# Side-chain changes in a nanobody designed against Q9XHZ8

The starting design was a nanobody (VHH) of 119 residues, which sat against a mostly helical patch on its target, the protein with UniProt accession Q9XHZ8. All structures and binding outcomes here were predicted by a model, not measured.

Target: MGDTKVETISRLAQWRIENFGPCSFKKSDPFKVGIWNWHLSIERNRYLSVRLFPELSRVSKEQPPVAKFVLRVSNVGPNRRFYISPVYEKLLRTTDDCVWHVDSSFHGRFTIDVEFLDLKICPVNGGEASPVWPTDATMQSISTQTTLKCLSRMLEESILTDVIIHTADGTLSAHKAILSASSTVFKSMFHHDLMEKESSTIHIDDMSRESCMALLSYLYGNITQEEFWKHRLALLGAANKYDITDLKAACEESLMEDINSSNVLERLQEAWLYQLEKLKKGCLMYLFDFGKIYDVREEISSFFRQADRELMLEMFQEVLSVWKPV

Starting nanobody: EVQLLESGGGEVQPGGSLRLSCAASGFTFSSYLISWYRQAPGKQREWVSTITRQGSNNYAASVQGRFTISRDNAKNTLYLQMSSLRAEDTAVYYCAAIGESGGYGYDYWGQGTLVTVKP

Backbone model:
């Protein structure tokens, strides 16, 4: 490896210098952080001068970086010394916008680190600078988290619930507004409840209480990955039945991730039932990958006896499309 | 101009069957979730059945297993096949095209068709 390369990970960049001898100047290869390519350079006079600057380009001229960062220089070896710059916050257009003078002399092997604490794109037109990395403390992020906590409490504490859901093995309380906003089917069920003074009841007899709670957790923004994974087939059925398209798509993508010989025929049948084109194609691709259909040979007879005729035709057409004689 | 026109109502004996139709015009029928509602004398209007754009069906508990909703997008027509009719099914039946949740679509209603189940 040449000693001009800068290694980057997340918001850190490190330049390992192997041999800085009597020469008075060295410049790194470009390294990308944000939308810019950057350079570090060093120059030895009375002391070591370190520069950080974006590579001159249309991007850096039209959208210069505003960076908050710290520079560090350290030697390599048993007697390690570190020098750390002040925290700089600068608009960086040219090589002269950031010059750090290290009050010490470094030779031979040493490293230069840049830690970017914040990085913004500054529009030339005088608009508001936009961050390269989202922050955890933005007002929008705070507002979103507050809302999710409120929804979680509304469900868990049954605050002002106005509908009772009868499932196969229990009841749940929920809010008509949440259900109606998330599903046009539920919207249609509650359409003329404006004069309603009492709680309504609805029946979801094809779901257990636990699987229906997973559906509610999804609609209130509280579902965990474990809960989703455990109930994804029930959630798929519910998403199709209640026209919840984002959940239906999420269930489809999840079911594609773990297609195997023990589940592929069942998933192909589910994909046909719910018109899941991606899952159907995924199952067919799995089956017609070398030898995989042989792994289900004992189940295939039963599957064909129950499968829709049009599905069987499509499977045959897929065999023809992947099987080509030489 | 949007129109939903119900037909097929009438008088029937208990245990009998009727097929209601709802002809739609003036909007893109295939883009709407379509529902049947009913209103018995002296009662509030209640939901009966809904069919999604993809053909998934939902039914009120009181009609599950006895009524079948279907749609023919080529004819812009909604159907309700009613069987094993009971006296409590006597009502004016309305079809409605329900706009998407969070969307800009308006809800559209028909004028209704009367179904009477004689004792």
């Amino acid at each position: 490896m040449g000693d001009t390369k800068v290694e980057t990970i997340s918001r850190l960049a490190q330049w390992r210098i192997e041999n800085f001898g009597p020469c008075s100047f060295k410049k790194s290869d470009p390294f990308k952080v944000g939308i810019w390519n950057w350079h570090l350079s060093i120059e030895r006079n009375r002391y070591l001068s370190v520069r950080l600057f974006p590579e001159l380009s249309r991007v850096s001229k039209e959208q210069p970086p505003v960076a908050k960062f710290v520079l560090r220089v350290s030697n390599v070896g048993p007697n390690r010394r570190f020098y750390i710059s002040p925290v700089y916050e600068k608009l960086l257009r040219t090589t002269d916008d950031c010059v750090w003078h290290v009050d010490s002399s470094f030779h031979g092997r040493f490293t230069i680190d840049v830690e970017f604490l914040d990085l913004k794109i500054c529009p030339v037109n005088g608009g508001e600078a936009s961050p390269v990395w989202p922050t955890d403390a933005t007002m929008q992020s705070i507002s979103t988290q507050t809302t999710l906590k409120c929804l979680s409490r509304m469900l868990e504490e049954s605050i002002l619930t106005d509908v009772i859901i009868h499932t196969a093995d229990g009841t749940l309380s929920a809010h008509k507004a949440i259900l109606s906003a998330s599903s046009t089917v539920f919207k249609s069920m509650f359409h003329h409840d404006l004069m309603e003074k009492e709680s309504s009841t609805i029946h979801i007899d094809d779901m257990s209480r636990e699987s229906c709670m997973a559906l509610l957790s999804y609609l209130y923004g509280n579902i965990t990955q474990e809960e989703f994974w455990k109930h994804r087939l029930a959630l798929l059925g519910a998403a199709n039945k209640y026209d919840i398209t984002d959940l239906k798509a999420a269930c489809e993508e999840s079911l594609m991730e773990d297609i195997n010989s023990s589940n592929v025929l069942e998933r192909l049948q589910e994909a046909w039932l719910y018109q899941l084109e991606k899952l159907k194609k995924g199952c067919l691709m799995y089956l017609f990958d070398f030898g995989k259909i042989y792994d289900v040979r004992e189940e295939i007879s039963s599957f064909f006896r129950q499968a829709d005729r049009e599905l069987m035709l499509e499977m045959f057409q897929e065999v023809l499309s992947v099987w080509k004689p030489v | 101009e949007v129109q939903l026109l119900e037909s097929g109502g009438g008088e029937v004996q208990p245990g009998g069957s009727l097929r209601l139709s709802c002809a739609a015009s003036g909007f893109t029928f295939s883009s709407y979730l379509i529902s049947w509602y009913r209103q018995a004398p002296g009662k509030q209007r209640e939901w009966v059945s809904t069919i999604t754009r993809q053909g998934s069906n939902n039914y009120a508990a009181s009609v599950q297993g006895r009524f079948t909703i279907s749609r023919d997008n080529a004819k812009n027509t909604l159907y309700l096949q009613m069987s094993s009719l009971r006296a409590e099914d006597t009502a004016v039946y309305y079809c409605a095209a329900i706009g998407e949740s969070g969307g800009y679509g308006y809800d559209y209603w028909g004028q209704g068709t009367l179904v009477t189940v004689k004792p």

Numbering is sequential along each chain, with no antibody scheme. The binder's CDR1 and CDR3 loops met around target Thr184, while CDR2 reached target Asn240, Lys241 and Asp243. Its framework residues Tyr37, Arg45, Trp47 and Trp109 covered target Ser188, Met189, His191 and His192. Each mutant was compared with the baseline, the best design up to that point.

## 1. Leucine 33 to alanine

Binder Leu33, in CDR1, rested against target Thr184 and Val185. With alanine, computed binding went down, and leucine stayed. Ala33 only grazed Thr184, and binder Ser101 lost contact with target Ser180 and Ala181. A methyl group probably gave up nonpolar packing and offered nothing in return.

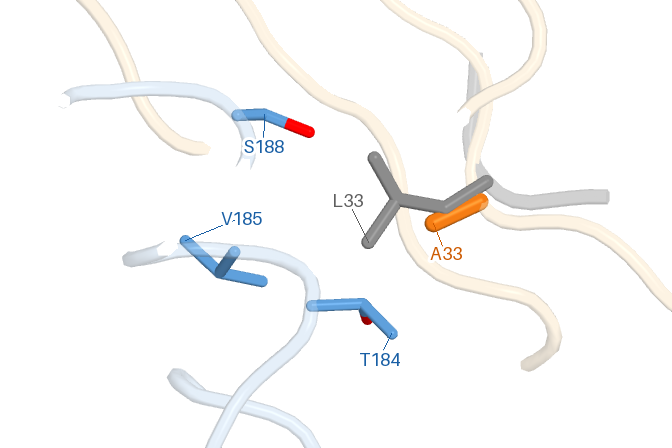
Leucine 33 (gray) to alanine (orange), with target Thr184, Val185 and Ser188 in blue. Throughout, dashed lines are the polar contacts of just the one model drawn; only those that persist from model to model count as bonds in the text.

## 2. Threonine 50 to histidine

In CDR2, Thr50 formed a hydrogen bond with target Ser188. Histidine was predicted to be harmful and was dropped. The mutant could not be placed reliably, so contacts cannot explain the result, although the ring may have been too bulky.

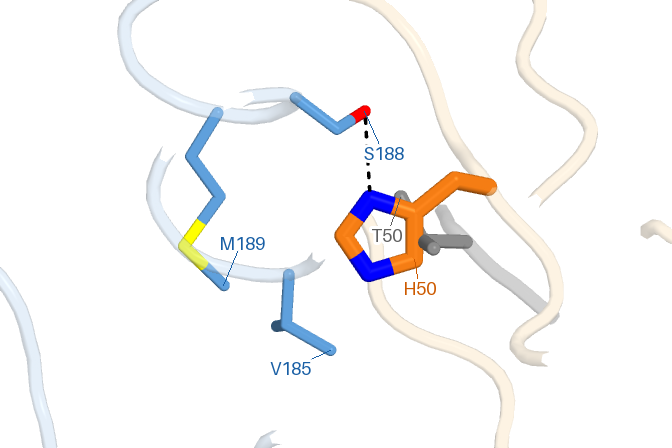
Threonine 50 to histidine, with target Val185, Ser188 and Met189.

## 3. Leucine 33 to serine

A small polar residue replaced the leucine lying on target Thr184 and Val185. Computed binding was about level, and the baseline stood. Ser33 hydrogen-bonded to target Thr184 and Asp243, which plausibly compensated for the lost packing as alanine could not.

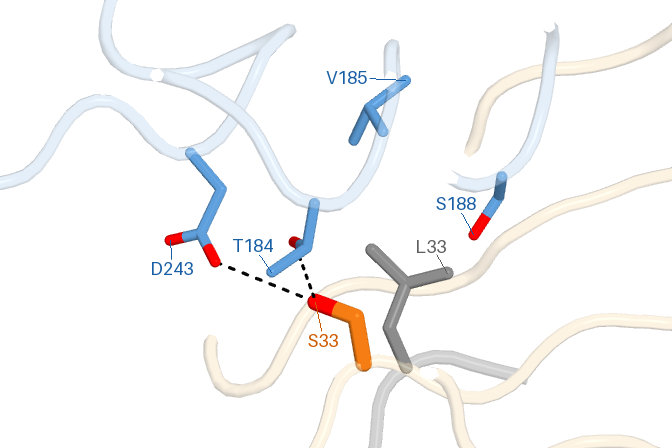
Leucine 33 to serine, with target Thr184, Val185, Ser188 and Asp243.

## 4. Leucine 33 to valine

The same leucine, against target Thr184 and Val185, was exchanged for a shorter branched residue. The modelled interface improved, and Val33 entered the baseline. It still packed against Thr184, although binder Thr50 lost its hydrogen bond to target Ser188. Valine may have fitted more easily than leucine while retaining more nonpolar surface than alanine.

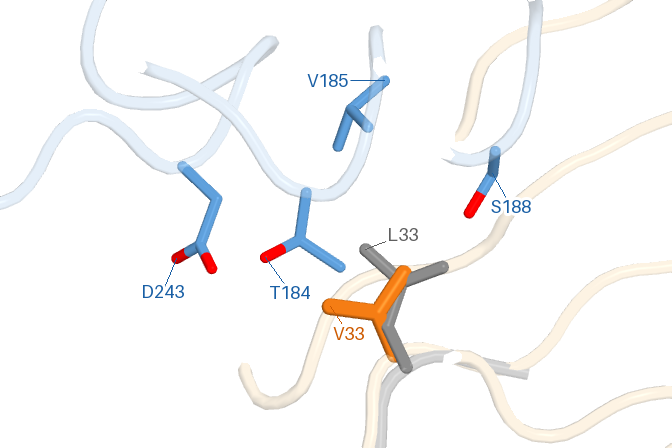
Leucine 33 to valine, with target Thr184, Val185, Ser188 and Asp243.

## 5. Asparagine 58 to glutamine, glutamate 100 to methionine

Asn58 in CDR2 touched target Val185, Met189, Lys241 and Tyr242 and hydrogen-bonded to the Lys241 backbone. Glu100 in CDR3 only brushed target Thr184. The pair was expected to reduce affinity and was set aside.

Met100 lay against Thr184, but Gln58 kept only the packing with Val185 and Lys241, and binder Ser56 lost its hydrogen bond to target Asn240. The longer amide may have disturbed CDR2, though neither change was tested alone.

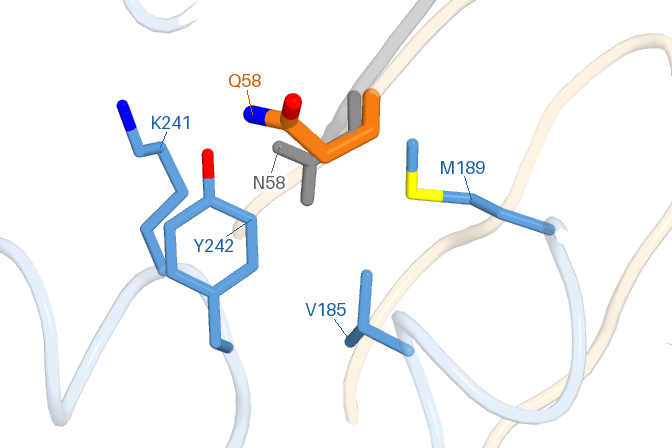
Asparagine 58 to glutamine, with target Val185, Met189, Lys241 and Tyr242.

## 6. Glutamate 100 to phenylalanine, aspartate 107 to alanine

Both changes removed acidic groups from CDR3, where Glu100 skimmed target Thr184 and Asp107 hydrogen-bonded to target His191. Computed binding went down sharply, and neither was kept. No trustworthy arrangement of the complex emerged, so the cause remained open.

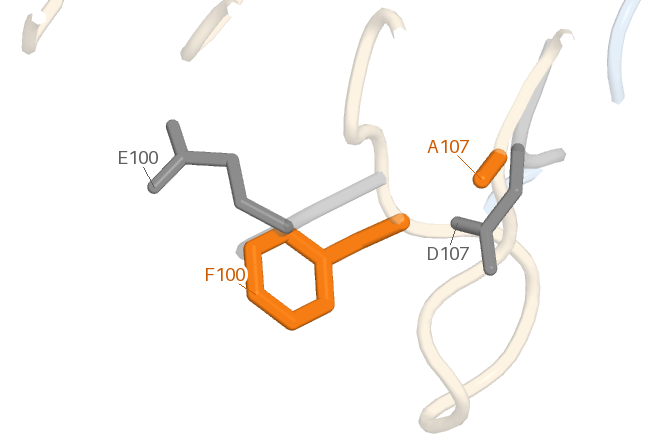
Glutamate 100 to phenylalanine and aspartate 107 to alanine, with the old binder laid onto the new pose.

## 7. Glutamate 100 to tryptophan, glycine 105 to aspartate

Glu100 had its faint contact with target Thr184, while Gly105, also in CDR3, had no consistent partner. These changes were predicted to be slightly helpful, and both were carried forward.

Trp100 spread across target Ser180 through Thr184 and onto Lys187, while binder Gly99 lost its backbone hydrogen bond to that lysine. Asp105 made no lasting contact. The broad indole ring suited such an extended surface, but its contribution could not be separated from the aspartate's.

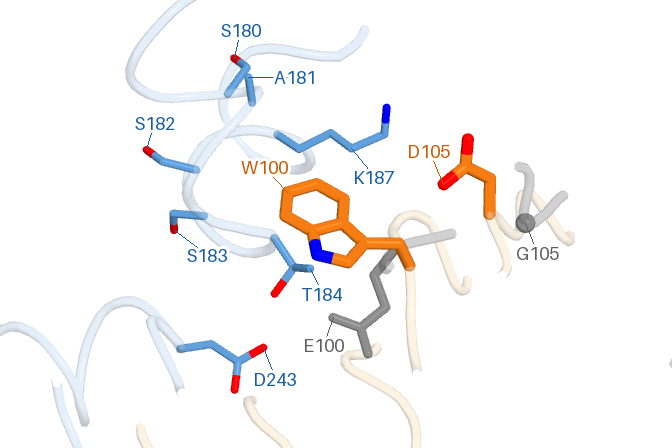
Glutamate 100 to tryptophan and glycine 105 to aspartate, with target Ser180 through Thr184, Lys187 and Asp243.

## 8. Glycine 99 to tyrosine, aspartate 107 to histidine

In the baseline's CDR3, Gly99 lightly touched target Thr184 and Lys187, and Asp107 now only grazed target His191. The modelled interface deteriorated, so the pair was dropped.

His107 packed against and hydrogen-bonded to His191, but Tyr99 found no stable partner. Binder Ile98 lost target Lys187, and Trp100 lost target Ser182 and Ser183. Replacing a flexible glycine may have reshaped the loop, although either change could have been responsible.

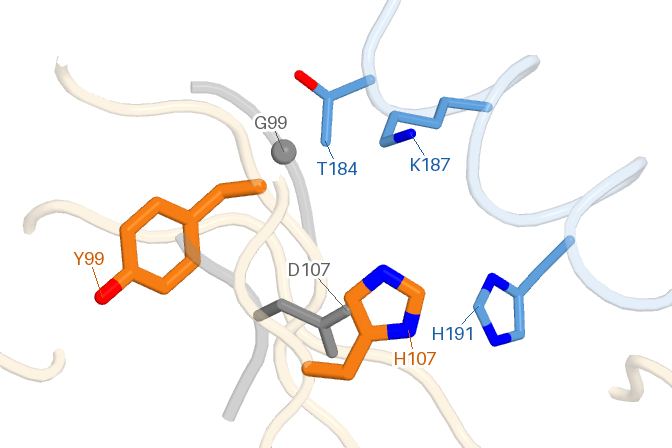
Glycine 99 to tyrosine and aspartate 107 to histidine, with target Thr184, Lys187 and His191.

## 9. Asparagine 57 to histidine, asparagine 58 to phenylalanine

Within CDR2, Asn57 had no regular target contact, whereas Asn58 lay on target Val185 and Lys241 and hydrogen-bonded to the latter's backbone. Computed binding went down slightly, and both asparagines stayed.

His57 remained unengaged. Phe58 added packing with target Met189 and Tyr242 but lost the hydrogen bond, and contacts around target Ser188 shifted. The extra nonpolar contact apparently did not repay the costs of this pair.

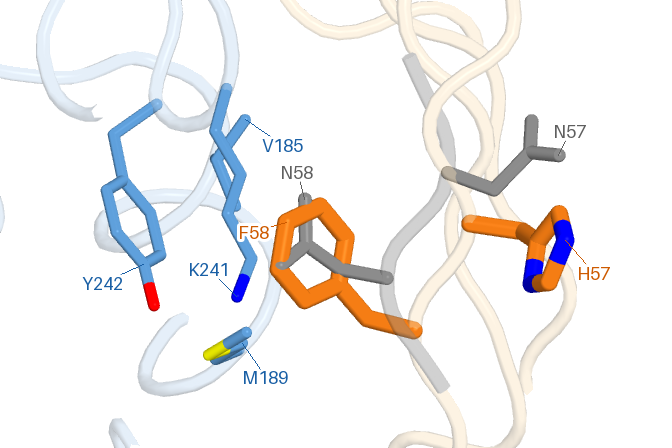
Asparagine 57 to histidine and asparagine 58 to phenylalanine, with target Val185, Met189, Lys241 and Tyr242.

## 10. Glutamine 54 to serine, asparagine 57 to isoleucine

Gln54 in CDR2 made glancing contact with target Asn240, Lys248 and Gln275, and Asn57 had no steady partner. The changes were predicted to be harmless but no real help, leaving the baseline in place. Ser54 and Ser56 gained hydrogen bonds to target Asn240, while Ile57 stayed unengaged. The new bonds may have done little more than replace bonds to water.

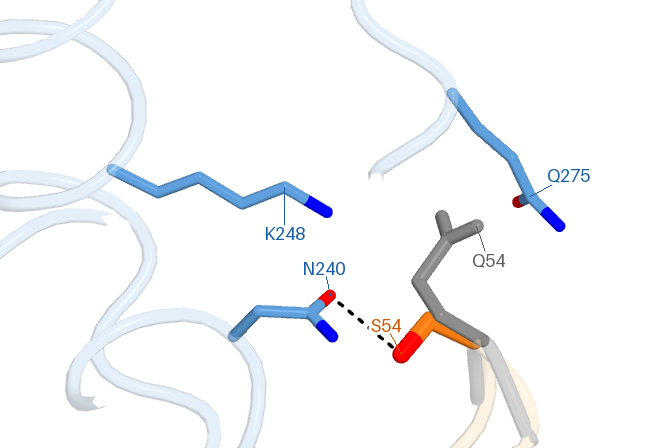
Glutamine 54 to serine, with target Asn240, Lys248 and Gln275.

## 11. Glutamine 54 to threonine, asparagine 57 to threonine

Threonine replaced both Gln54, loosely set against target Asn240, Lys248 and Gln275, and the unengaged Asn57. This mutant was expected to enhance affinity and became the baseline.

Thr54 hydrogen-bonded to Asn240 and packed against Gln275. Thr57 brushed target Lys241, and binder Tyr37 gained packing with target Ser188. Threonine's hydroxyl and methyl groups may have allowed bonding and packing together, but the gain belonged to the pair.

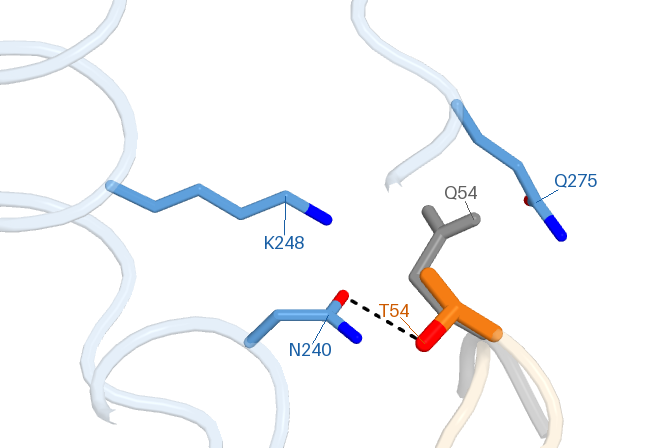
Glutamine 54 to threonine, with target Asn240, Lys248 and Gln275.

## 12. Threonine 54 to asparagine

Binder Thr54 hydrogen-bonded to target Asn240 and leaned on Gln275. With asparagine, the modelled interface deteriorated slightly, so threonine remained. Asn54 kept both contacts and added a hydrogen bond from its backbone to Gln275. However, binder Val33 lost packing with target Asp243, as did Tyr37 with target Ser188 and His192. These distant losses perhaps outweighed the local gain.

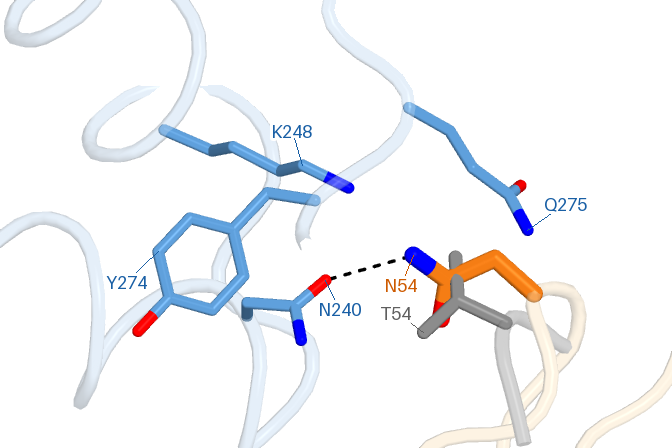
Threonine 54 to asparagine, with target Asn240, Lys248, Tyr274 and Gln275.

## 13. Valine 33 to leucine, isoleucine 98 to tyrosine

Binder Val33 touched target Thr184 and Asp243, and Ile98 in CDR3 lay against target Lys187 and His191. The pair was predicted to be very harmful and was discarded.

Leu33 returned to target Thr184 and Val185. Tyr98 traded both of isoleucine's partners for target Ser188, and binder Trp100 lost target Ala181. Leucine had already ranked below valine, and the large tyrosine ring probably added to that cost.

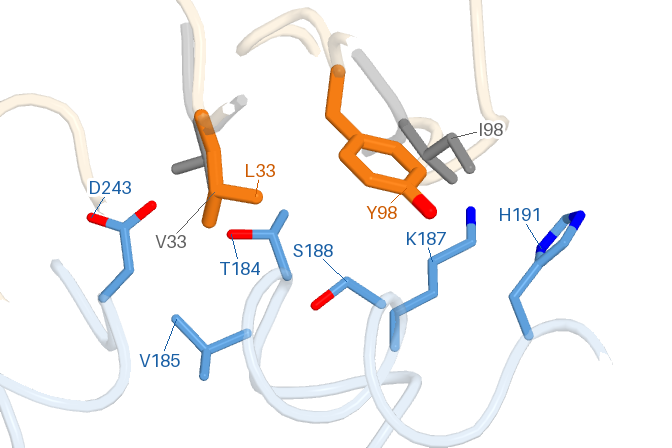
Valine 33 to leucine and isoleucine 98 to tyrosine, with target Thr184, Val185, Lys187, Ser188, His191 and Asp243.

## 14. Asparagine 58 to valine

Binder Asn58 packed against target Val185 and Lys241 and hydrogen-bonded to the Lys241 backbone. Computed binding hardly moved with valine, and the baseline was retained. Val58 preserved the packing without the bond, while binder Asp105 gained a salt bridge to target Lys187. Compact size may have mattered more than the hydrogen bond, though the salt bridge could have masked a loss.

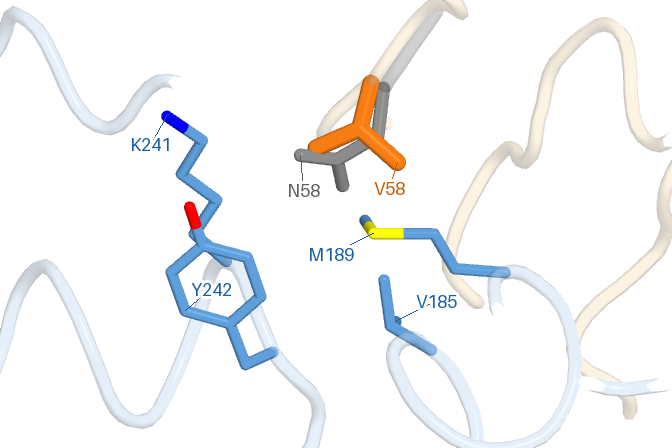
Asparagine 58 to valine, with target Val185, Met189, Lys241 and Tyr242.

## The final design and what the target wants

Mutant 11 was the best overall, carrying Val33, Thr54, Thr57, Trp100 and Asp105. Its predicted binding was far better than that of the start, with moderate confidence in the modelled interface.

Final nanobody: EVQLLESGGGEVQPGGSLRLSCAASGFTFSSYVISWYRQAPGKQREWVSTITRTGSTNYAASVQGRFTISRDNAKNTLYLQMSSLRAEDTAVYYCAAIGWSGGYDYDYWGQGTLVTVKP

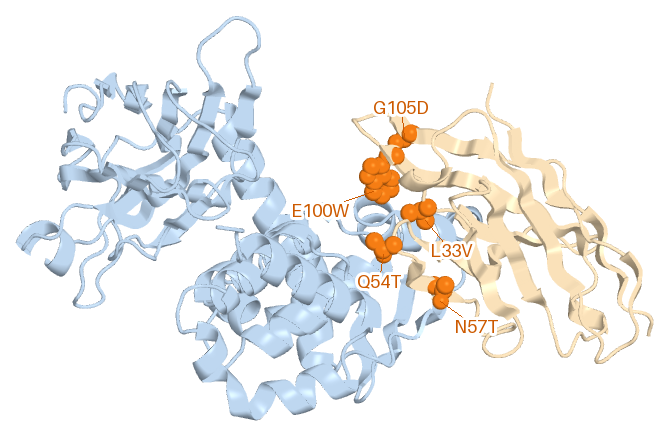
The final complex, with the target pale blue, the binder pale orange and side chains that differ from the start as orange spheres.

The predictions favored compact, branched side chains at several binder positions: valine at 33 against target Thr184 and Asp243, threonine at 54 against target Asn240 and Gln275, and isoleucine at 98 against target Lys187 and His191. Binder position 58 accepted asparagine or valine beside target Val185 and Lys241. A broad ring fitted at binder position 100, where tryptophan covered target Ala181 through Thr184 and Lys187. Trp100 arrived with Asp105, and Thr54 with Thr57, so the evidence best supported keeping each pair.

Unchanged binder residues carried the rest of the modelled interface. Ser35 hydrogen-bonded to target Ser188, Ser56 hydrogen-bonded to target Asn240, and Arg53 formed a salt bridge with target Asp243. The largely aromatic framework patch of Tyr37, Arg45, Trp47 and Trp109 covered target Ser188, Met189, His191 and His192. None of these binder positions was varied.

The predictions disfavored alanine at 33, histidine in place of Thr50 and, slightly, asparagine at 54. Larger residues at 58, 98 or 99 and replacements of Asp107 also fared worse, although only paired changes tested them. Added contacts alone were a poor guide, since gains at one position often came with losses elsewhere.